# A nanobody against a Roseateles surface antigen domain

An aspartate stood at the start of a helix, flanked by other acidic residues, with a largely hydrophobic surface stretching away beside it. It marked the site on our target, a surface antigen domain-containing protein from Roseateles, and the binder facing it was a nanobody (VHH). All structures and changes in binding described here were computed, not measured.

Target sequence: MTLGPPAQAAGWIAALKNTPAESFDDEDLQMFLAAGVKALNAEGTPEVVNWSNPATGAAGRFKELRRTETKDGRTCKRLQIWVSMKKWGEKSSVWMACKSEQGRWGLAAAK

Starting nanobody: DVQLQASGGGSVQAGGSLRLSCVASQNIFSTYLAGWYRQVPGSQRERVALILQSVTFYAGSVEGRFTISRDNAKNSIYLQMNNLKPEDSAVYYCRARKSDDYWGQGTQVTVSS

A model of the two together, with the target as the first chain:
Amino acid sequence: MTLGPPAQAAGWIAALKNTPAESFDDEDLQMFLAAGVKALNAEGTPEVVNWSNPATGAAGRFKELRRTETKDGRTCKRLQIWVSMKKWGEKSSVWMACKSEQGRWGLAAAK
Amino acid sequence: DVQLQASGGGSVQAGGSLRLSCVASQNIFSTYLAGWYRQVPGSQRERVALILQSVTFYAGSVEGRFTISRDNAKNSIYLQMNNLKPEDSAVYYCRARKSDDYWGQGTQVTVSS
């Protein structure tokens, strides 16, 4: 019985749904995911991770809001994720990301 | 100069499973954005699943049914496809992208009802 976000069902696709990110091309998505990896793997003081693609006008950023550990030692991060396309309005959402025993980050809605 | 070879396609009944493999001629999957795309004739190629380091991404239509994985020792990525539906029928292509952009030749998946 596998329940919840480890199957990636609410993961990165959910963070992009109903946002300007739905129009991201492959290069935009690569930059988005690379920024996400950088933010999730950061160990020091949290810094905002920005990215942009001038060719398409896509942009975004990641901010770690909080870092915790579960009882079994897995790292979790509360992330705010912003996405925008061209000069249109920016959208943001907050997510909880936890690192699995296999080392993969699963996302779930924080609120 | 990097070549990707996709395999594992075939014909199955709806509800069945298939596992696609993509082997690279060099070690690129550890650092490249890698994944699977699919295309039905007359339509645009669509993203199915991507993997970058420890992060995966899935199209909504396949989430919960498909799983992408990577084996860096074998220079390979895989797509496990479960609970297949007729609308999953397509040619599946693997891709690896960084500053360069490599595509495999494709493997046909046919799901009959």
């Amino acid at each position: 019985m596998t329940l919840g976000p480890p199957a990636q069902a609410a993961g990165w696709i959910a963070a992009l749904k109903n946002t300007p990110a739905e129009s991201f091309d492959d290069e935009d998505l690569q930059m988005f995911l690379a920024a996400g990896v950088k933010a999730l793997n950061a160990e020091g003081t949290p810094e905002v991770v920005n990215w942009s693609n001038p060719a398409t006008g896509a942009a975004g950023r990641f901010k770690e809001l909080r870092r915790t550990e579960t009882k079994d030692g897995r790292t979790c991060k509360r992330l705010q994720i912003w996405v925008s396309m061209k000069k249109w309005g920016e959208k943001s959402s907050v997510w909880m990301a936890c690192k699995s025993e296999q080392g993969r980050w699963g996302l779930a809605a924080a609120k | 100069d990097v070549q990707l070879q996709a395999s594992g396609g075939g014909s199955v009944q709806a509800g069945g499973s298939l596992r696609l493999s993509c082997v690279a001629s060099q070690n690129i999957f550890s650092t490249y954005l890698a994944g699977w795309y699919r295309q039905v004739p007359g339509s645009q190629r669509e993203r199915v699943a991507l993997i970058l380091q420890s992060v995966t991404f899935y199209a909504g239509s396949v989430e919960g049914r498909f799983t992408i994985s990577r084996d860096n020792a074998k220079n390979s990525i895989y797509l496990q496809m479960n609970n297949l539906k007729p609308e999953d029928s397509a040619v599946y292509y693997c891709r690896a992208r960084k500053s360069d952009d490599y595509w495999g030749q494709g493997t046909q998946v046919t799901v009959s009802s």

Residues are numbered sequentially along each chain, not by an antibody scheme. Both chains began with a leucine at position 33, so watch which one is meant.

In the starting model, that aspartate, target D26, formed salt bridges with binder R47 in the framework and R95 in CDR3, and a hydrogen bond with framework Y37. The binder's CDR2 lay across the hydrophobic surface and reached target W105. Each trial mutated the best design so far, initially this nanobody, and was compared with it.

## CDR2 and the surface around target L29

In trial 1, following F57L in CDR2, the binder was predicted to hold the target about as tightly as before. The phenylalanine had rested against target I13, L16 and L29, whereas the smaller leucine only grazed target W12. Binder R97 also lost its packing against target Q30. The contacts did not explain why these losses cost so little, but the ring seemed dispensable. The starting design was kept.

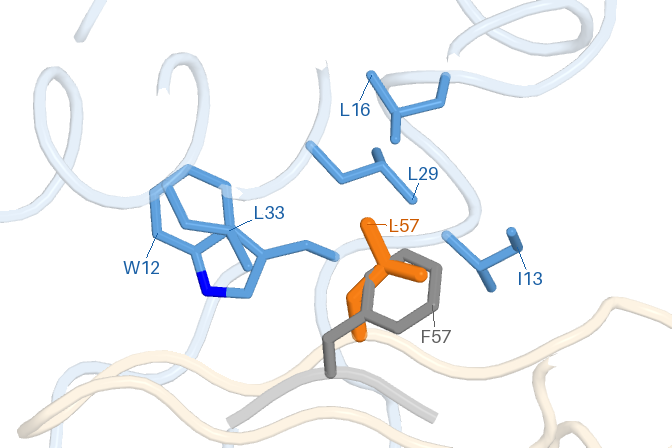
F57L near target W12, I13, L16, L29 and L33, with the old side chain in gray, the new one in orange and target residues in blue. These views use one predicted model apiece and draw its polar contacts as dashes; some don't hold up in repeat predictions, and the text doesn't count them.

Trial 2 combined L33A in CDR1 with L50R in CDR2, and in a word, the prediction was worse. Binder L33 had touched target Q30, and binder L50 had touched target L29. The variant could not be placed reliably on the target, so its contacts were unknown. Alanine removed nonpolar surface while arginine brought a charge next to a leucine, and either could have been responsible. Both were dropped.

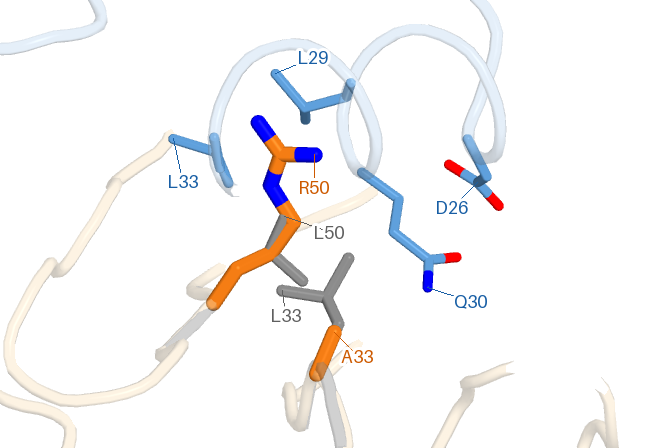
L33A and L50R, laid onto the earlier design's pose, near target D26, L29, Q30 and L33.

Trial 3 made two CDR2 mutations, L50Y and Y58L, and in their presence modelled binding appeared diminished. Binder L50 had met target L29, while Y58 had only brushed target I13. No dependable complex emerged. Crowding by the new ring at position 50 was plausible, but this pair could not separate it from the loss of a ring at 58. Neither was kept.

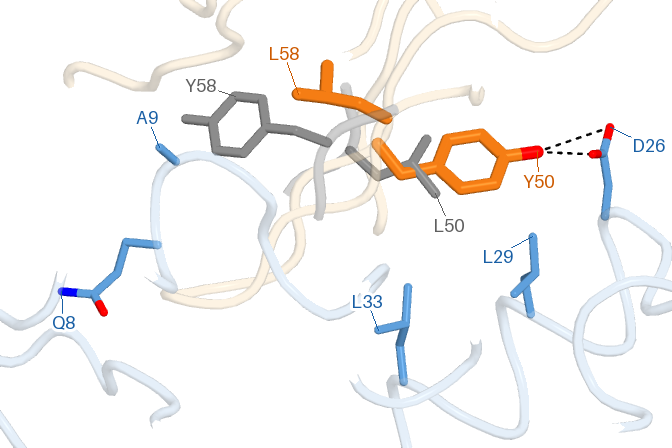
L50Y and Y58L with target Q8, A9, D26, L29 and L33.

## The CDR2 turn and target V37 and W105

Trial 4 set Q53R, in CDR2, against the best design so far, and the variant was predicted to bind more weakly. The glutamine had leaned on target V37, but the arginine variant had no trustworthy placement. A longer, charged side chain may have been a poor neighbour for that small hydrophobic residue. Glutamine stayed.

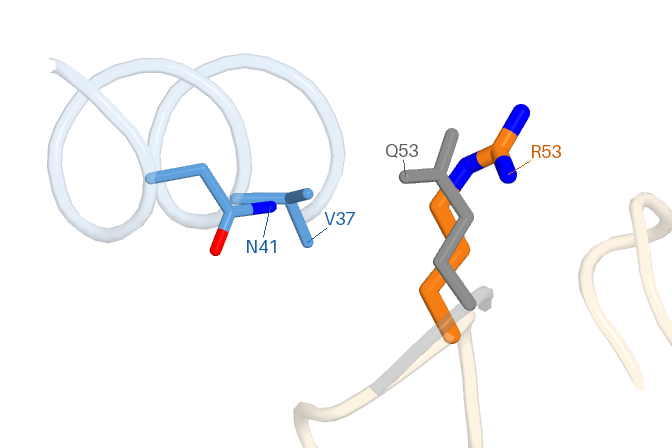
Q53R beside target V37 and N41.

Introduced into CDR2 in trial 5, S54A left the predicted affinity roughly conserved. The serine had touched target R104, and its backbone had hydrogen-bonded to the backbone of target W105. Alanine kept that bond but lost the R104 contact, and binder Y37 lost its hydrogen bond to target D26. A bond between backbones needs no particular side chain, which probably explained the tolerance. With no clear gain, serine was retained.

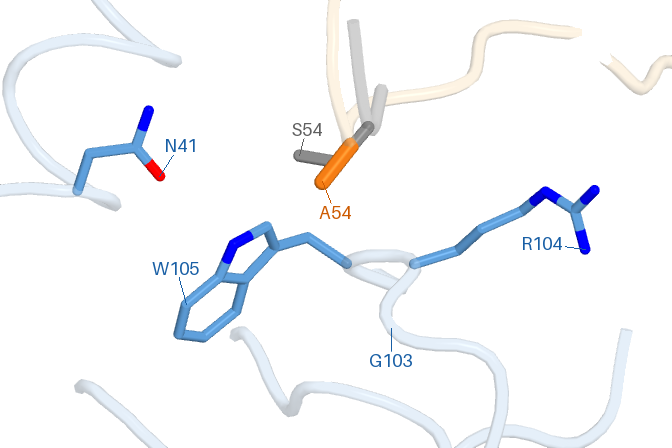
S54A with target N41, G103, R104 and W105.

In trial 6, V55T in CDR2 undermined the predicted interaction. The valine had nestled against target W12 and V37, and the model could not settle on a position for the threonine variant. Threonine has nearly the shape of valine, with a hydroxyl replacing a methyl. The likely problem was therefore polarity, since a hydroxyl among hydrophobic side chains gives up water and gets little back. The mutation was discarded.

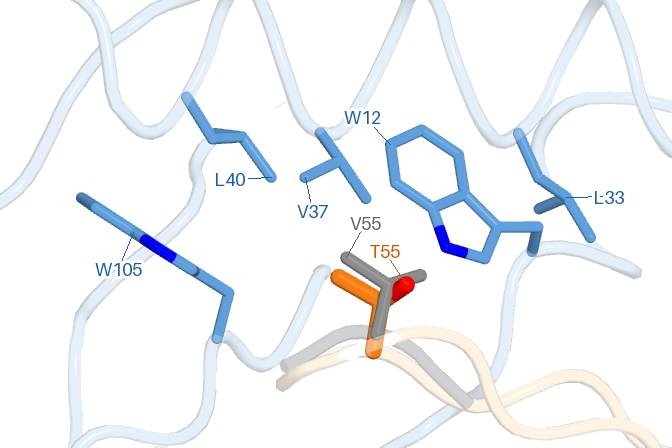
V55T among target W12, L33, V37, L40 and W105.

## Target L29 and Q30

In trial 7, following L33Y in CDR1 and L50Q in CDR2, the binder was expected to hold the target less tightly. The original leucines had contacted target Q30 and L29, respectively, and the variant's binding mode was uncertain. One position had grown and the other had become polar, so the loss could not be assigned to either from this trial. The pair was not adopted.

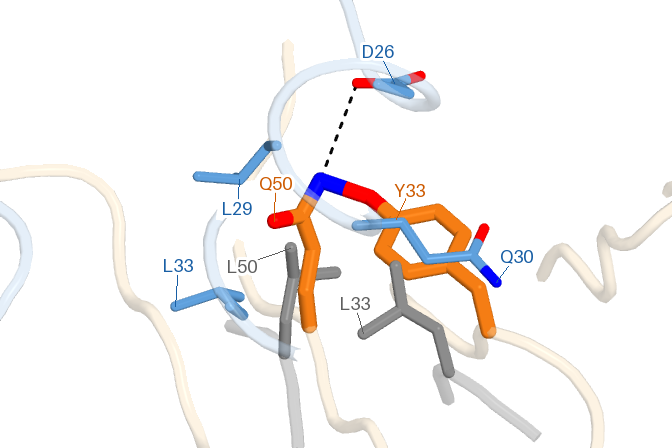
L33Y and L50Q facing target D26, L29, Q30 and L33.

Trial 8 tested L50Y alone, and the one-word prediction was worse. Leucine's contact with target L29 gave way to no credible complex, showing that this CDR2 mutation could hurt without Y58L. Arginine, glutamine and tyrosine at position 50 had now all appeared in weaker designs. That suggested a preference for a compact, nonpolar side chain, although only tyrosine was tested singly. Leucine remained.

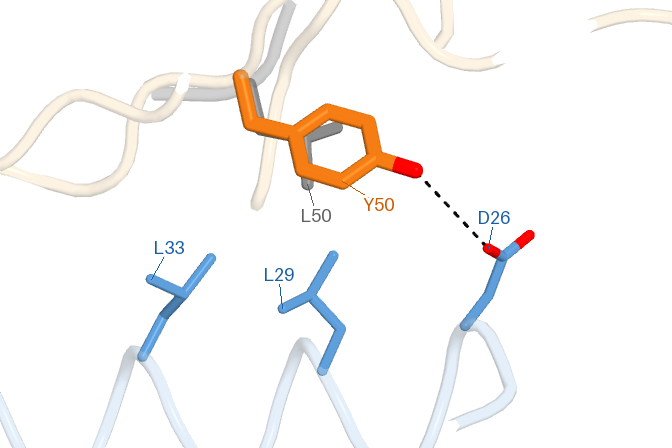
L50Y near target D26, L29 and L33.

With F57E in CDR2 and R97K in CDR3, in trial 9, computed binding appeared reduced. Binder F57 had covered target I13, L16 and L29, while R97 had lain against target E27 and Q30 and hydrogen-bonded to Q30. The variant had no reliable placement. A carboxylate on a hydrophobic patch seemed the likelier liability, since lysine preserved arginine's charge, but neither mutation was isolated. Both were set aside.

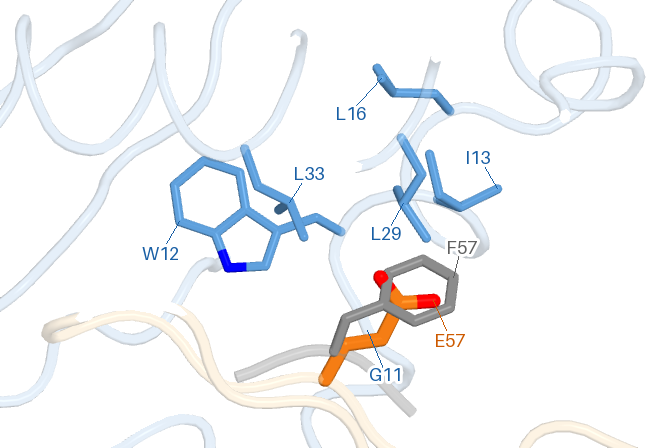
F57E with target G11, W12, I13, L16, L29 and L33.

Trial 10 compared R97H, in CDR3, with the best design so far, and the two were predicted to bind about equally. Histidine still touched target Q30 but gave up arginine's hydrogen bond to it and the contact with target E27. Neither that bond nor a full positive charge seemed essential here, perhaps because water competes well for polar groups at an interface's edge. Arginine was kept.

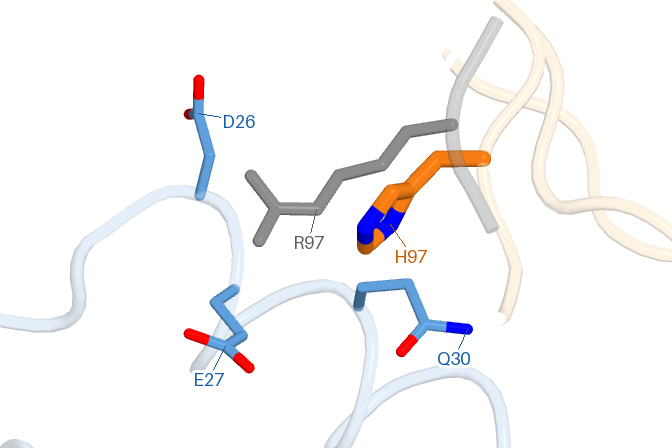
R97H beside target D26, E27 and Q30.

## The target helix from D26 to V37

Introduced into CDR2 in trial 11, L52S compromised the predicted affinity. The leucine had spanned target L33, A34 and V37, a nonpolar stretch of the helix. The serine variant could not be positioned with any certainty. Being small and polar, serine probably left that stretch poorly covered, and it was not carried forward.

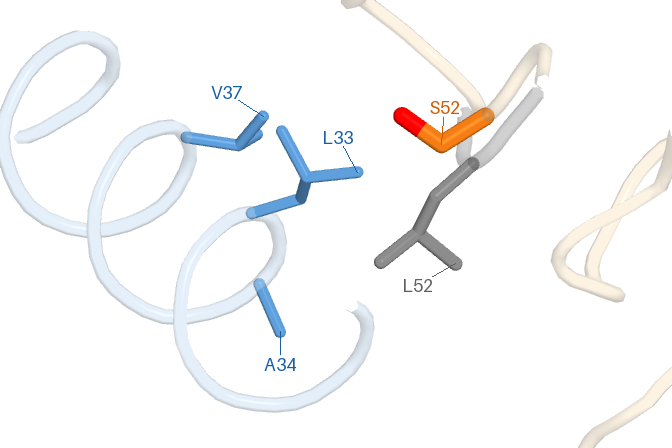
L52S opposite target L33, A34 and V37.

In trial 12, Y58F in CDR2 and R95Q in CDR3 together weakened the modelled interaction. Binder Y58 had only skimmed target I13, whereas R95 had formed a salt bridge with target D26. No convincing complex was obtained. Because glutamine cannot replace a positive charge, losing the bridge was the more natural explanation, though Y58F could not be cleared. Both were dropped.

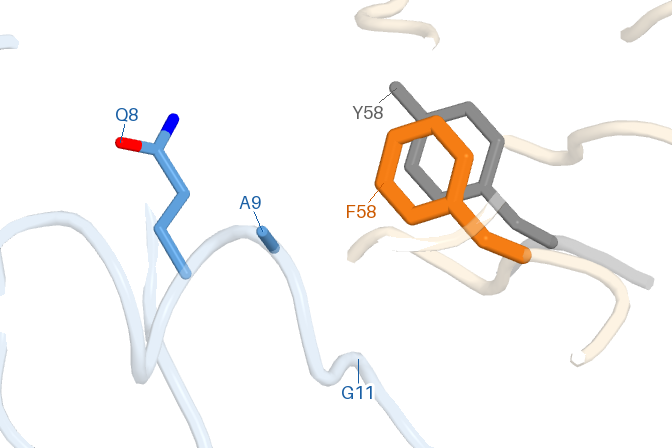
Y58F near target Q8, A9 and G11.

In trial 13, following L33Y alone in CDR1, the binder was predicted to hold the target more tightly. Leucine had touched target Q30, and the tyrosine kept that contact while also reaching target L33. Its broader ring apparently covered more of the helix, outweighing the packing lost between binder L52 and target V37 and between binder R97 and target Q30. In hindsight, L50Q was the probable liability in trial 7. The L33Y variant became the best design so far.

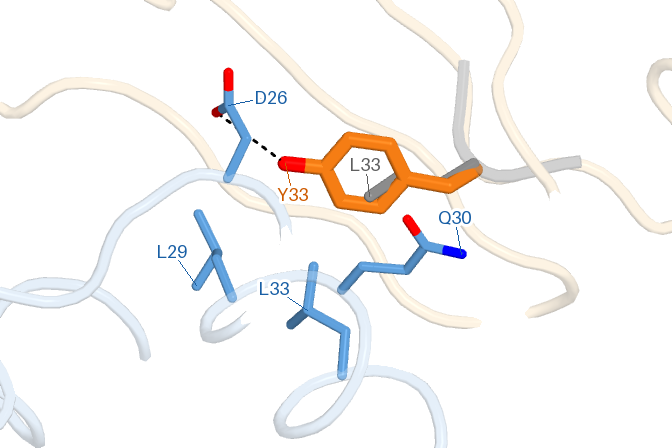
L33Y against target D26, L29, Q30 and L33.

Trial 14 added V55I in CDR2, and in a word, the prediction was better. Isoleucine kept valine's contacts with target W12 and V37 and extended to target G36. Elsewhere, binder Y33 gained contact with target L29, and binder T56 with target R104. Glycine leaves a hollow on a helix surface, which the extra carbon plausibly filled. Together with V55T, this pointed to a hydrophobic pocket with a little room to spare. The best design so far now carried L33Y and V55I.

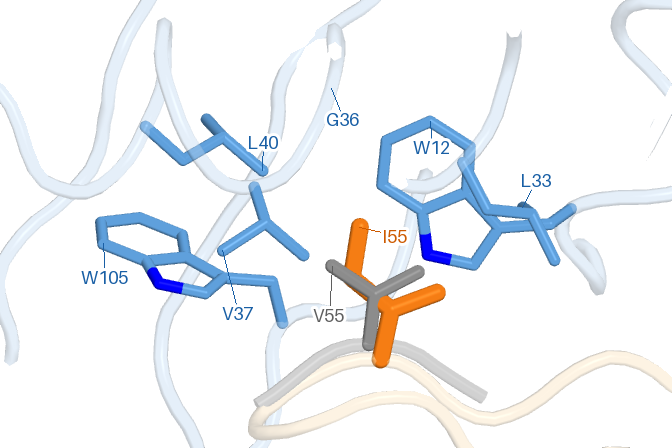
V55I among target W12, L33, G36, V37, L40 and W105.

In the presence of Y33F in CDR1 and R97A in CDR3, in trial 15, predicted binding appeared greatly diminished. In the best design so far, binder Y33 hydrogen-bonded to target D26 and lay against target L29, Q30 and L33. Phenylalanine, lacking the hydroxyl, kept only Q30. Alanine lost R97's contact with target E27 and its hydrogen bond to Q30, which it now scarcely reached.

Binder T56 and R95 also lost packing against target R104 and D26, respectively. New contacts from binder L50, L52 and I55 to target L33, V37 and L40 did not compensate. The hydroxyl may have anchored the ring, but R97A could also have contributed, and neither mutation was kept.

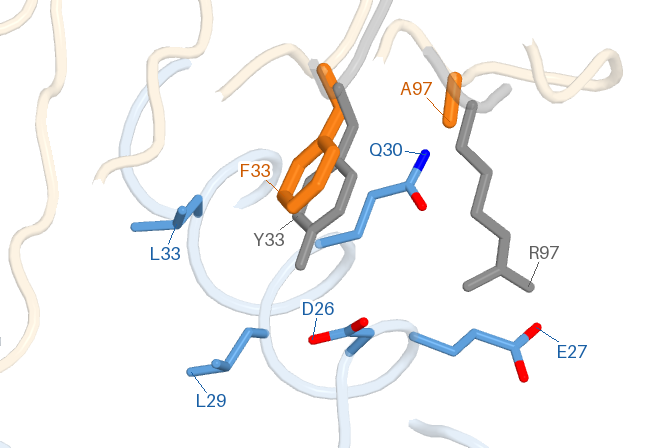
Y33F and R97A with target D26, E27, L29, Q30 and L33.

Trial 16 set Y33L, a return to the original CDR1 residue, against the best design so far, and the variant was predicted to bind far more weakly. Tyrosine's hydrogen bond to target D26 and its contacts along the helix gave way to an unresolved binding mode, even with I55 present. This single mutation supported the value of tyrosine, though it could not separate ring from hydroxyl. Y33 stayed.

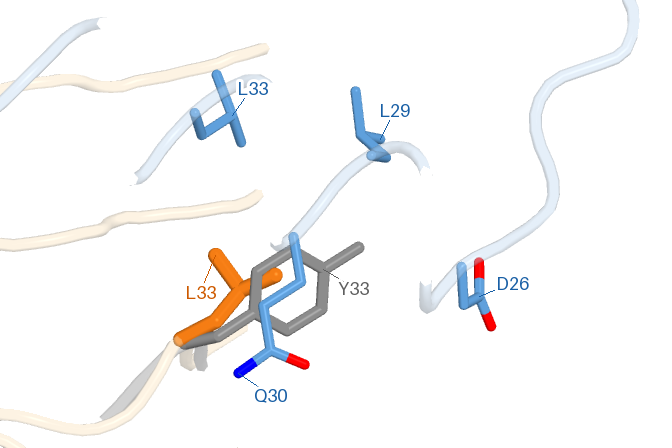
Y33L facing target D26, L29, Q30 and L33.

## CDR2 between target W12 and R104

Introduced together into CDR2 in trial 17, T56E and F57L improved the predicted affinity. Threonine had simply touched target R104, and glutamate kept that contact while adding a salt bridge. Binder F57 had by then been contacting target W12, I13, L16, L29 and L33, of which leucine retained only W12. Binder Y33 gained packing against target D26, while binder L50 lost target L29. The new charge pair was the likely benefit, since F57L had been neutral in an earlier background, but T56E was never tested alone. Both were carried forward.

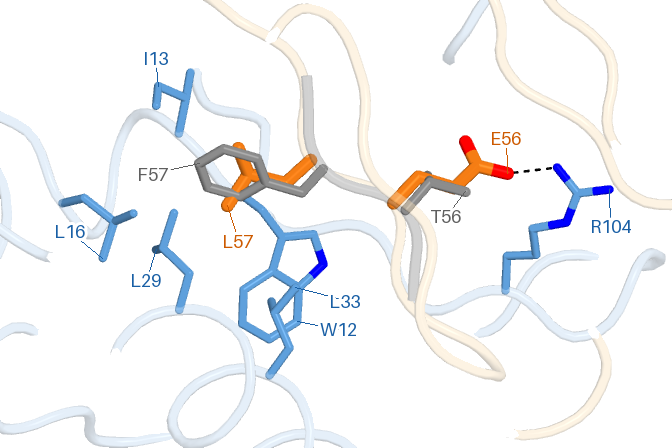
T56E and F57L with target W12, I13, L16, L29, L33 and R104.

## The whole interface

The best design overall carried L33Y, V55I, T56E and F57L. It was predicted to bind far better than the starting nanobody, and its interface was modelled with confidence.

Final nanobody: DVQLQASGGGSVQAGGSLRLSCVASQNIFSTYYAGWYRQVPGSQRERVALILQSIELYAGSVEGRFTISRDNAKNSIYLQMNNLKPEDSAVYYCRARKSDDYWGQGTQVTVSS

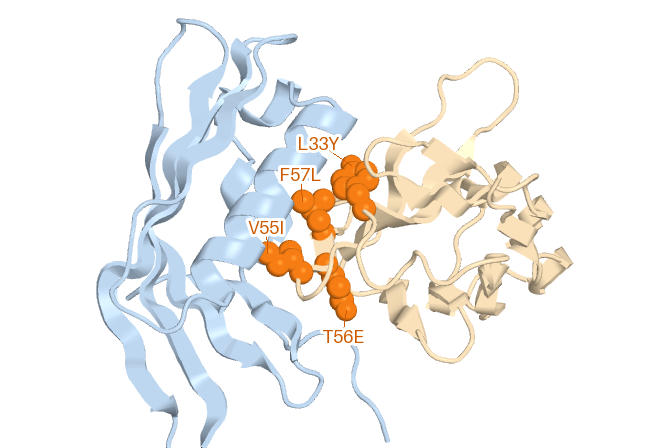
The final complex, with the target in pale blue, the binder in pale orange and side chains that differ from the start as orange spheres.

The predictions favored surrounding target D26 with polar partners: salt bridges from binder R47 and R95, and hydrogen bonds from Y33 and Y37. Tyrosine at binder position 33 was especially well supported, pairing that bond with a ring against target L29, Q30 and L33. Binder R47 and Y37 were never mutated, so their roles rested on the models alone.

Along the hydrophobic surface, the predictions favored leucine at binder 50 and 52, glutamine over arginine at 53, and isoleucine at 55 against target W12, G36 and V37. Beyond it, they favored a small residue at 54 with its backbone bonded to target W105 and, more tentatively, glutamate at 56 opposite target R104. Position 57 accepted phenylalanine or leucine, and 97 accepted arginine or histidine.

The changes to avoid, by these predictions, were small polar residues at binder 52 or 55, tyrosine at 50, arginine at 53 and a return to leucine at 33. Paired mutations also cautioned, less firmly, against polar or charged residues at 50, an acid at 57, and giving up the charge at 95, the hydroxyl at 33 or most of the side chain at 97.